Minibinder mutations against an actinomycete pyridoxamine 5'-phosphate oxidase

The starting design is a 92-residue minibinder that sets its first helix, along with its third and fourth strands and the loop between them, against pyridoxamine 5'-phosphate oxidase from Actinomycetes. All structures and binding effects here are computed, not measured.

Target sequence: MTVALPDVARKLIDNPTYAVLTTINEDGSPQSTVIWVKRDGDDVLFSTTRGRVKTRNMEREPRVSICGYDPAQPYSYFTVQGTVALSDDPDDLISELSFKYANEPWTADAPGTVRVVCRLTPTHVITR

Starting design: MEIKVFADGVEIYSGVAEVDDPMIALLGRLIRESKSAKELREKLLEYLDEDNEENRNIIEAALKAYRYWRAGYNVTIYFGNLQIILEKKKSN

This is the structural model for those sequences.
């Protein structure tokens, strides 16, 4: 059962708002990392590489949470819970995110890096 | 994940830390913008808590990379699948 993103979440995600991704480790404990995000309709997109702990966590347990807020208005925030699907990256999502957040091209992938697109389909959304 | 720093192809540092995409972007910017190793260290400490071993490794790697780069070397920092490339500056 999927849900729509409320306007607060849409606005925050459409701006260069830093977000925290929480994935589930093998032992059930949470692992949180800072990510860059964008929106595709009601889905939330972010980039990772194969081999990272968060990537292995999502391959095993696709239920995740993403939380972000406006540092200038910290009571304005979103929390999106749902399931993530990993897919190939034909459009170079990391470069798009790099321009959105840092206004520069992405040059930080070492040779042999495999990029994947993470698509979070929301099942529960909290906004303020 | 392994940290490695190379200066003109020679490994000058090895360590361990997990670093993600936003952190790599920040580190690259701080290294390139800082005017001295002291300034770089001060800026890194605004973001990285020294009571954390991985953060100490990141700080040490960045500072060693900066010092070699300012001394005229081509420097590459690897954090697993991620990299920061610092091409040597031309001298007059």

On binder helix 1, D21 forms salt bridges with target R52 and R115 and lies against I94 and W106. Binder P22 rests on target V34, I35 and W36, binder I24 on W106 and A108, and binder A25 on W36. Binder Y78, N81 and Q83 meet the target loop running from A108 to T113.

Step 1 is N81->T/L82->K. Binder N81 hydrogen-bonds to the backbone of target R50 and, through its own backbone, to A110 and T113. L82, on strand 4, only grazes target R52, W106, A108 to A110 and R115. Computed binding drops sharply, and the starting design remains the current lead. The variant cannot be placed reliably on the target, so contacts offer no explanation.

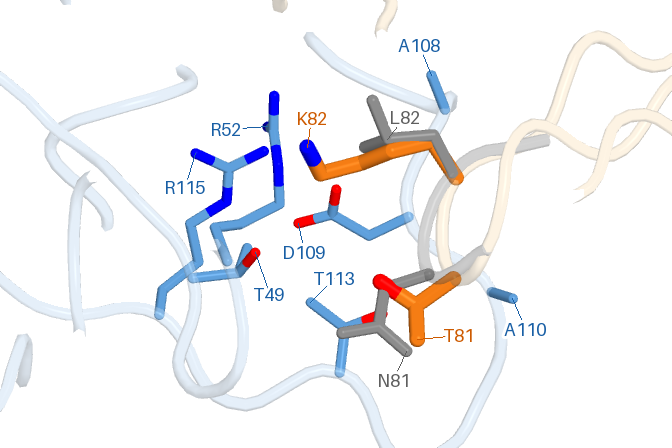
N81->T/L82->K near target R52, A110 and T113, with old side chains gray, new ones orange and target residues blue. Throughout, dashed lines are the polar contacts of just the one model drawn; the description keeps to bonds found in a majority of the models.

Step 2, Y78->I/Q83->F, changes both strands. Binder Y78 leans on target A110, while Q83 lies along A108 to A110, pairs backbones with A108 and hydrogen-bonds to the D109 backbone. Predicted binding is much weaker. I78 has no lasting contact, and F83 keeps the backbone pairing and reaches target P111 but loses the D109 bond. Either loss could loosen the hold on this loop.

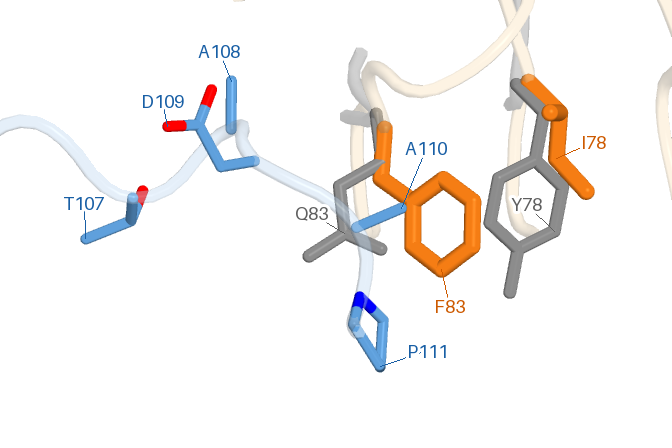
Y78->I/Q83->F beside target A108, D109, A110 and P111.

Step 3, D21->W/N81->L, replaces the aspartate that bridges target R52 and R115 and the asparagine bonded to target R50. The pair is predicted to be very damaging. No dependable bound arrangement emerges. Taking a negative charge away from the arginines is a plausible cause, though neither mutation is tested alone.

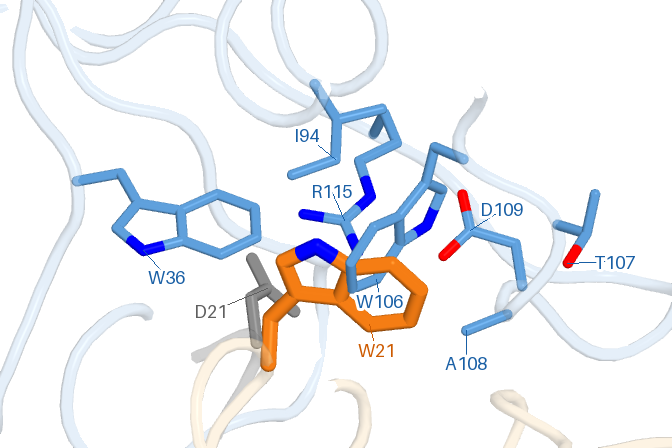
D21->W, laid onto the earlier design's pose, near target I94, W106 and R115.

Step 4 is E60->D/N81->D. Binder E60, on helix 3, has no regular target partner, and N81 touches target R50, A110 and T113. Computed binding goes up, and this variant becomes the current lead. D81 keeps the backbone bonds to A110 and T113, and trades the R50 bond for a hydrogen bond to target T49 and a salt bridge with R52. D60 gains no contact. Placing a similarly sized but negative side chain beside arginine probably explains the gain, although D60 may contribute.

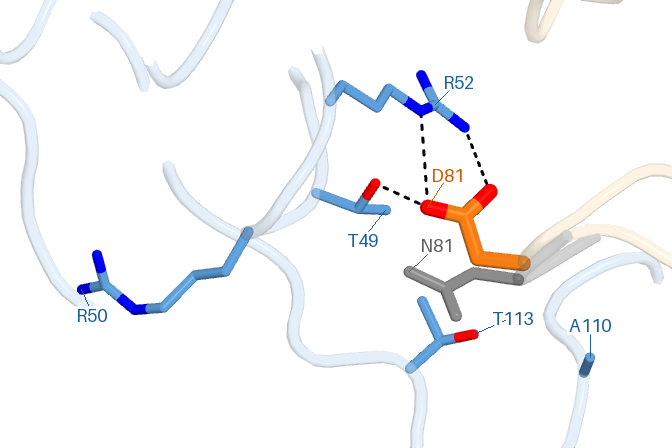
N81->D among target T49, R50, R52, A110 and T113.

Step 5, G80->W/Q83->Y, puts aromatic rings in place of a loop glycine that skims target A110 and the glutamine along A108 to A110. The change is predicted to be tolerated, with no real gain, and is not kept. W80 meets target G51 and R52, and Y83 covers A108 to P111. The D109 hydrogen bond goes, as does the packing of binder D81 against target T113, so gains and losses may cancel.

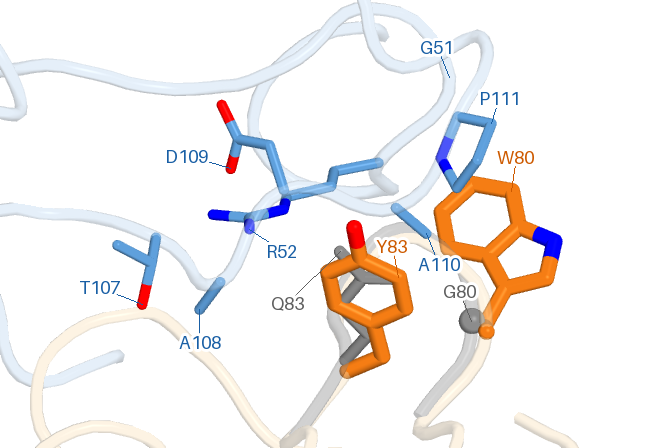
G80->W/Q83->Y with target G51, R52 and T107 to P111.

Step 6 makes D21->Y/L82->M. In the current lead, D21 pairs with target R52 and R115, and L82 rests against target A108. The variant is far inferior by the score. Its position on the target is uncertain, but the result fits a need for a compact acid at binder position 21.

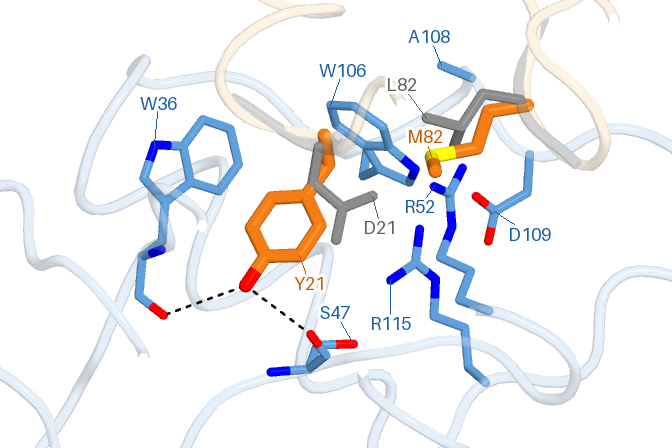
D21->Y/L82->M near target R52, W106, A108 and R115.

In step 7, D81->Y/L82->N removes the carboxylate held by target T49 and R52 and the leucine against A108. Computed binding falls steeply. Y81 lies on target T49, G51 and R52 and bonds to the G51 backbone, while N82 hydrogen-bonds to R52, D109 and the A108 backbone. However, the salt bridge from position 81 is gone, binder I24 leaves target A108, and binder D21 comes close to the like charge of target D109. The new hydrogen bonds apparently cannot repay these costs.

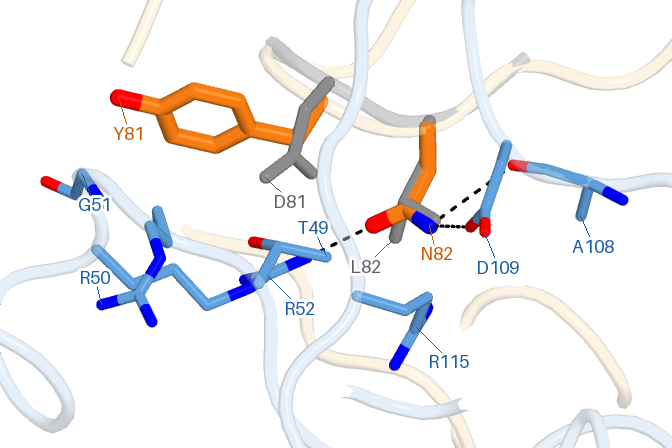
D81->Y/L82->N beside target T49, G51, R52, A108 and D109.

Step 8, A62->L/I85->V, alters residues on binder helix 3 and strand 4, neither in regular contact with the target. Predicted binding is stronger, and both mutations join D60 and D81 in the current lead. Neither new residue engages the target, so contacts do not explain the gain. A change in the binder's own packing is one possibility.

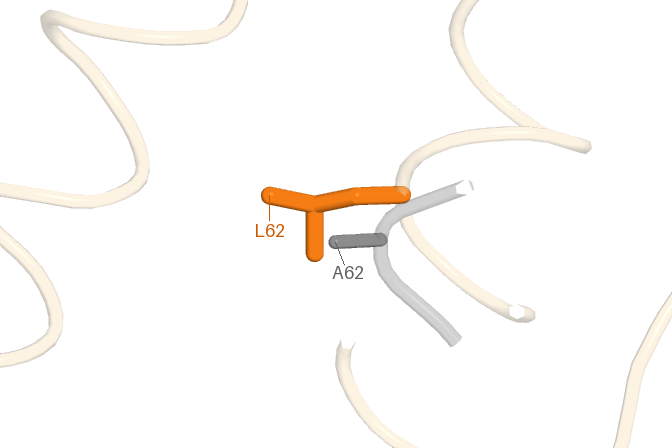
A62->L, with no target residue near enough to be drawn.

Step 9 is G80->Y/L82->D. Binder G80 brushes target A110, and L82 now makes only light contact around target R52, D109 and R115. The mutations are predicted to be very harmful. Y80 hardly reaches target G51 and R52. D82 forms salt bridges with R52 and R115 but sits near negative D109, and the current lead's salt bridge from binder R29 to target E104 is lost. Repulsion and the cost of shielding a charge from water may outweigh the new pairings.

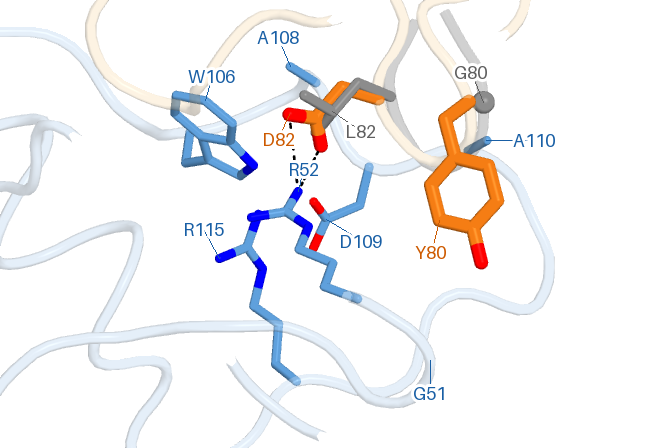
G80->Y/L82->D near target G51, R52, D109 and R115.

Step 10, L82->T/Q83->K, swaps that lightly touching leucine and the glutamine lying along target A108 to A110. Computed binding goes down. T82 grazes the same residues as leucine. K83 bonds to the backbones of target T107, A108 and D109 but no longer packs against A108. That loss, or the smaller hydrophobic surface at 82, could be responsible.

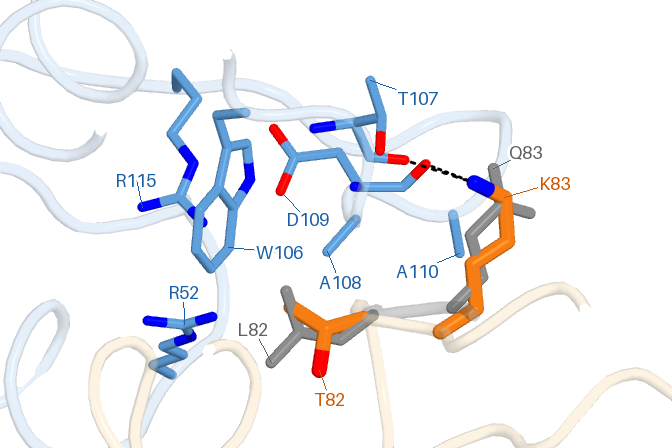
L82->T/Q83->K alongside target W106 to A110.

Step 11, D21->E/G28->N, lengthens the acid facing target R52 and R115 and replaces a helix 1 glycine with no steady partner. It is predicted to be harmless but no improvement, so the current lead stands. E21 keeps both salt bridges and the contact with target W106, though not I94, and N28 just reaches target E104. Binder R29 loses its bridge to E104, and binder D81 its packing on T113. The result suggests that charge matters more than exact length at 21.

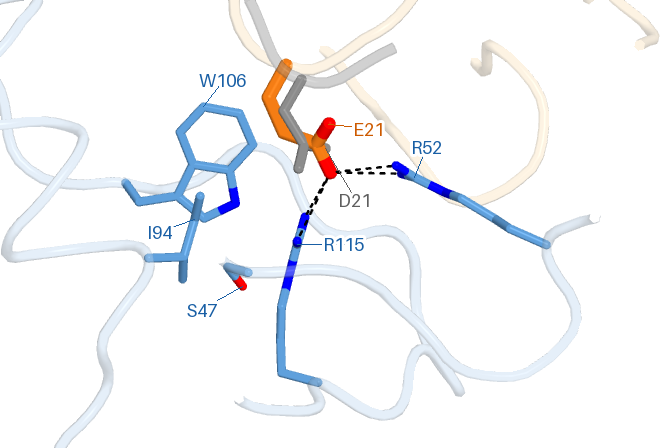
D21->E among target R52, I94, W106 and R115.

Step 12 combines D21->W/Q83->F, at the acid paired with the target arginines and the glutamine bonded to target D109. Predicted binding is far weaker, and the modelling finds no trustworthy placement. Each mutation has already appeared in another strongly unfavorable pair, so their shares cannot be separated.

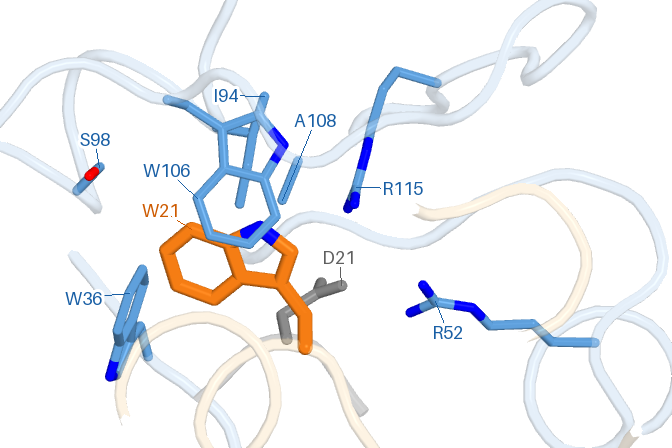
D21->W, overlaid on the earlier design's pose, with target W36, R52, W106 and R115.

Step 13, R29->V/D81->W, changes the binder residues that form salt bridges with target E104 and R52, respectively. By the score, the variant is inferior. V29 has no lasting contact, while W81 keeps the backbone bonds to target A110 and T113 and lies against G51 and R52. Ring packing seems an incomplete substitute for the lost charge pairs.

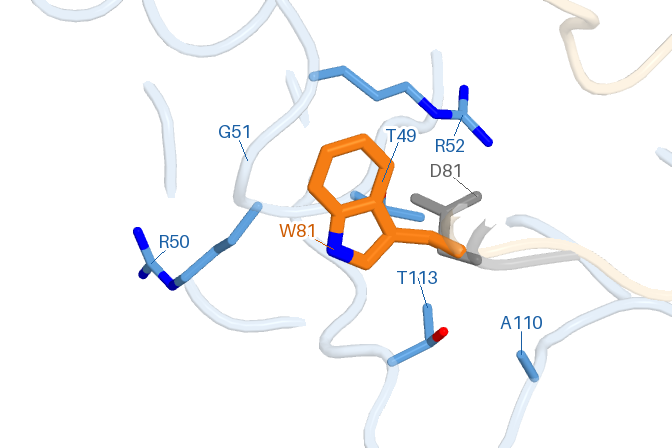
D81->W beside target G51, R52, A110 and T113.

Step 14, D21->S/Q83->N, shortens the side chain that bridges target R52 and R115 and the one that follows target A108 to A110. Computed binding goes down by a large margin. S21 touches target W106 and hydrogen-bonds to R115 but makes no salt bridge. N83 keeps the A108 backbone pairing and A110 contact but misses D109. Target R52 picks up binder M1, E18 and V19, and binder R29 parts from target E104. The new partners for R52 do not appear to make up for the losses.

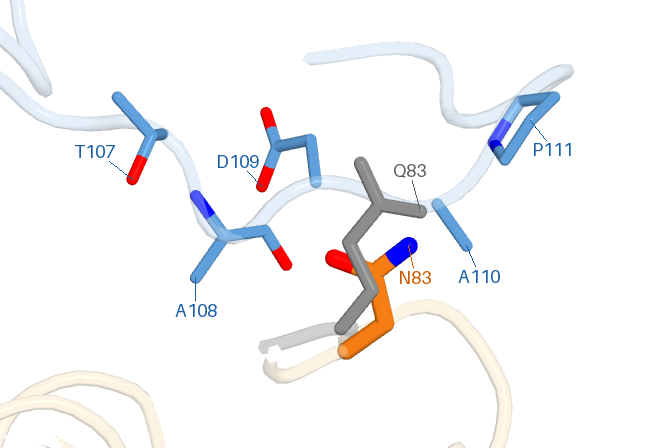
Q83->N next to target T107 to P111.

Step 15 is D81->S/L82->W. Binder D81 engages target T49, R52, A110 and T113, and L82 sits loosely by target W106 and R115. The combination is predicted to be severely damaging. With no reliable complex to inspect, lost charge and crowding by tryptophan are only conjectures.

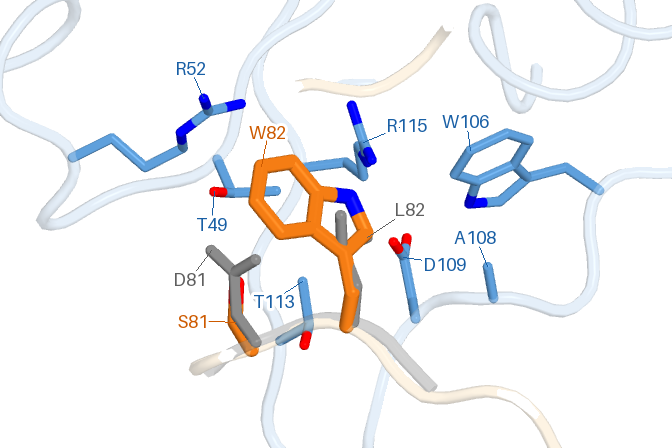
D81->S/L82->W near target T49, R52, W106 and R115.

Step 16, A25->W/Q83->A, enlarges the helix residue resting on target W36 and trims the glutamine along target A108 to A110. Predicted binding weakens greatly. W25 keeps W36, reaches target A102 and hydrogen-bonds to E104, which loses its bridge to binder R29. A83 retains only the backbone pairing and the A110 contact. Either the bulky ring or the missing glutamine could be at fault.

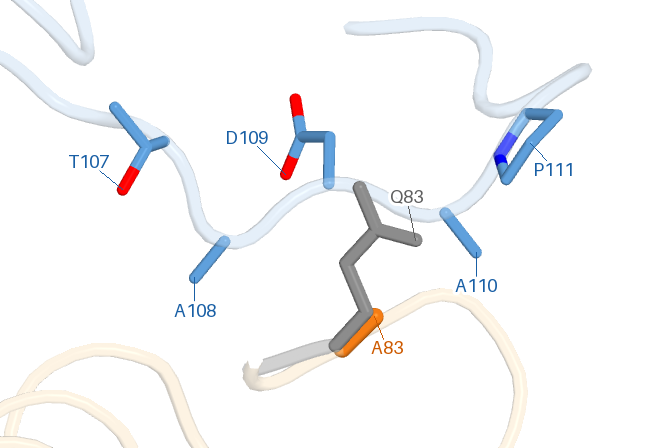
Q83->A facing target A108, D109 and A110.

Step 17, Y78->W/L82->F, enlarges the tyrosine on target A110 and the leucine that skims target R52, W106 and A108. This variant is much inferior by the score. W78 covers target A110 and P111, and F82 presses on R52, W106 and A108. Binder Q83, however, loses its packing on A108 and D109 and its D109 hydrogen bond, suggesting that the added bulk disturbs the fit between strand and loop.

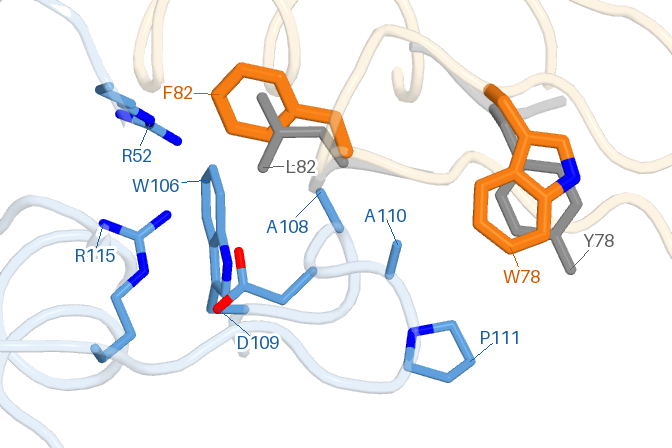
Y78->W/L82->F with target R52, W106, A108, A110 and P111.

The best design overall is the one from step 8, carrying E60->D/A62->L/N81->D/I85->V. Its predicted binding is far stronger than the starting design's, and its interface is modelled with confidence.

Final design: MEIKVFADGVEIYSGVAEVDDPMIALLGRLIRESKSAKELREKLLEYLDEDNEENRNIIDALLKAYRYWRAGYNVTIYFGDLQIVLEKKKSN

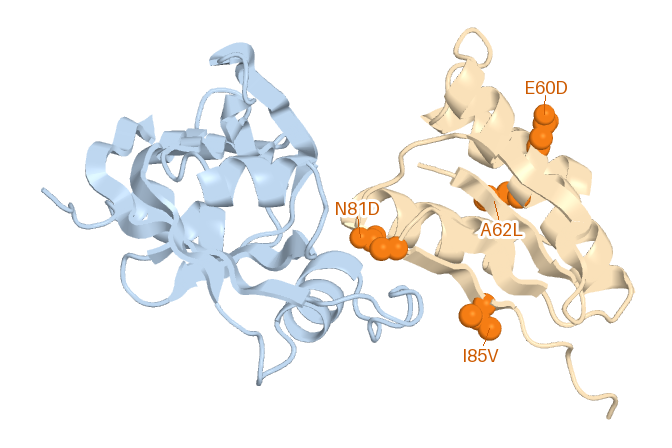
The whole final complex, with the target pale blue, the binder pale orange and side chains that differ from the start as orange spheres.

The predictions favor a binder that offers well-placed acids to the target's arginines. Binder position 21 suits aspartate, or glutamate, bridging target R52 and R115, and every variant with an uncharged residue there fares far worse. Position 81 does best as aspartate, pairing with target R52 and T49 while its backbone holds A110 and T113. Binder P22, I24 and A25 supply compact nonpolar contacts around target W36 and W106, though the first two are never varied. Binder R29 pairs with target E104, a bridge that one variant loses without net cost.

Along the target loop, the predictions favor Y78 on A110, leucine at 82, and glutamine at 83 lying along A108 to A110, with tyrosine at 83 tolerated alongside W80. All mutations come in pairs, so these single-position preferences are inferences. The changes to avoid appear to be removing either acid, shortening Q83, and replacing L82, whether with a charged, polar or larger side chain, even when the replacement adds contacts.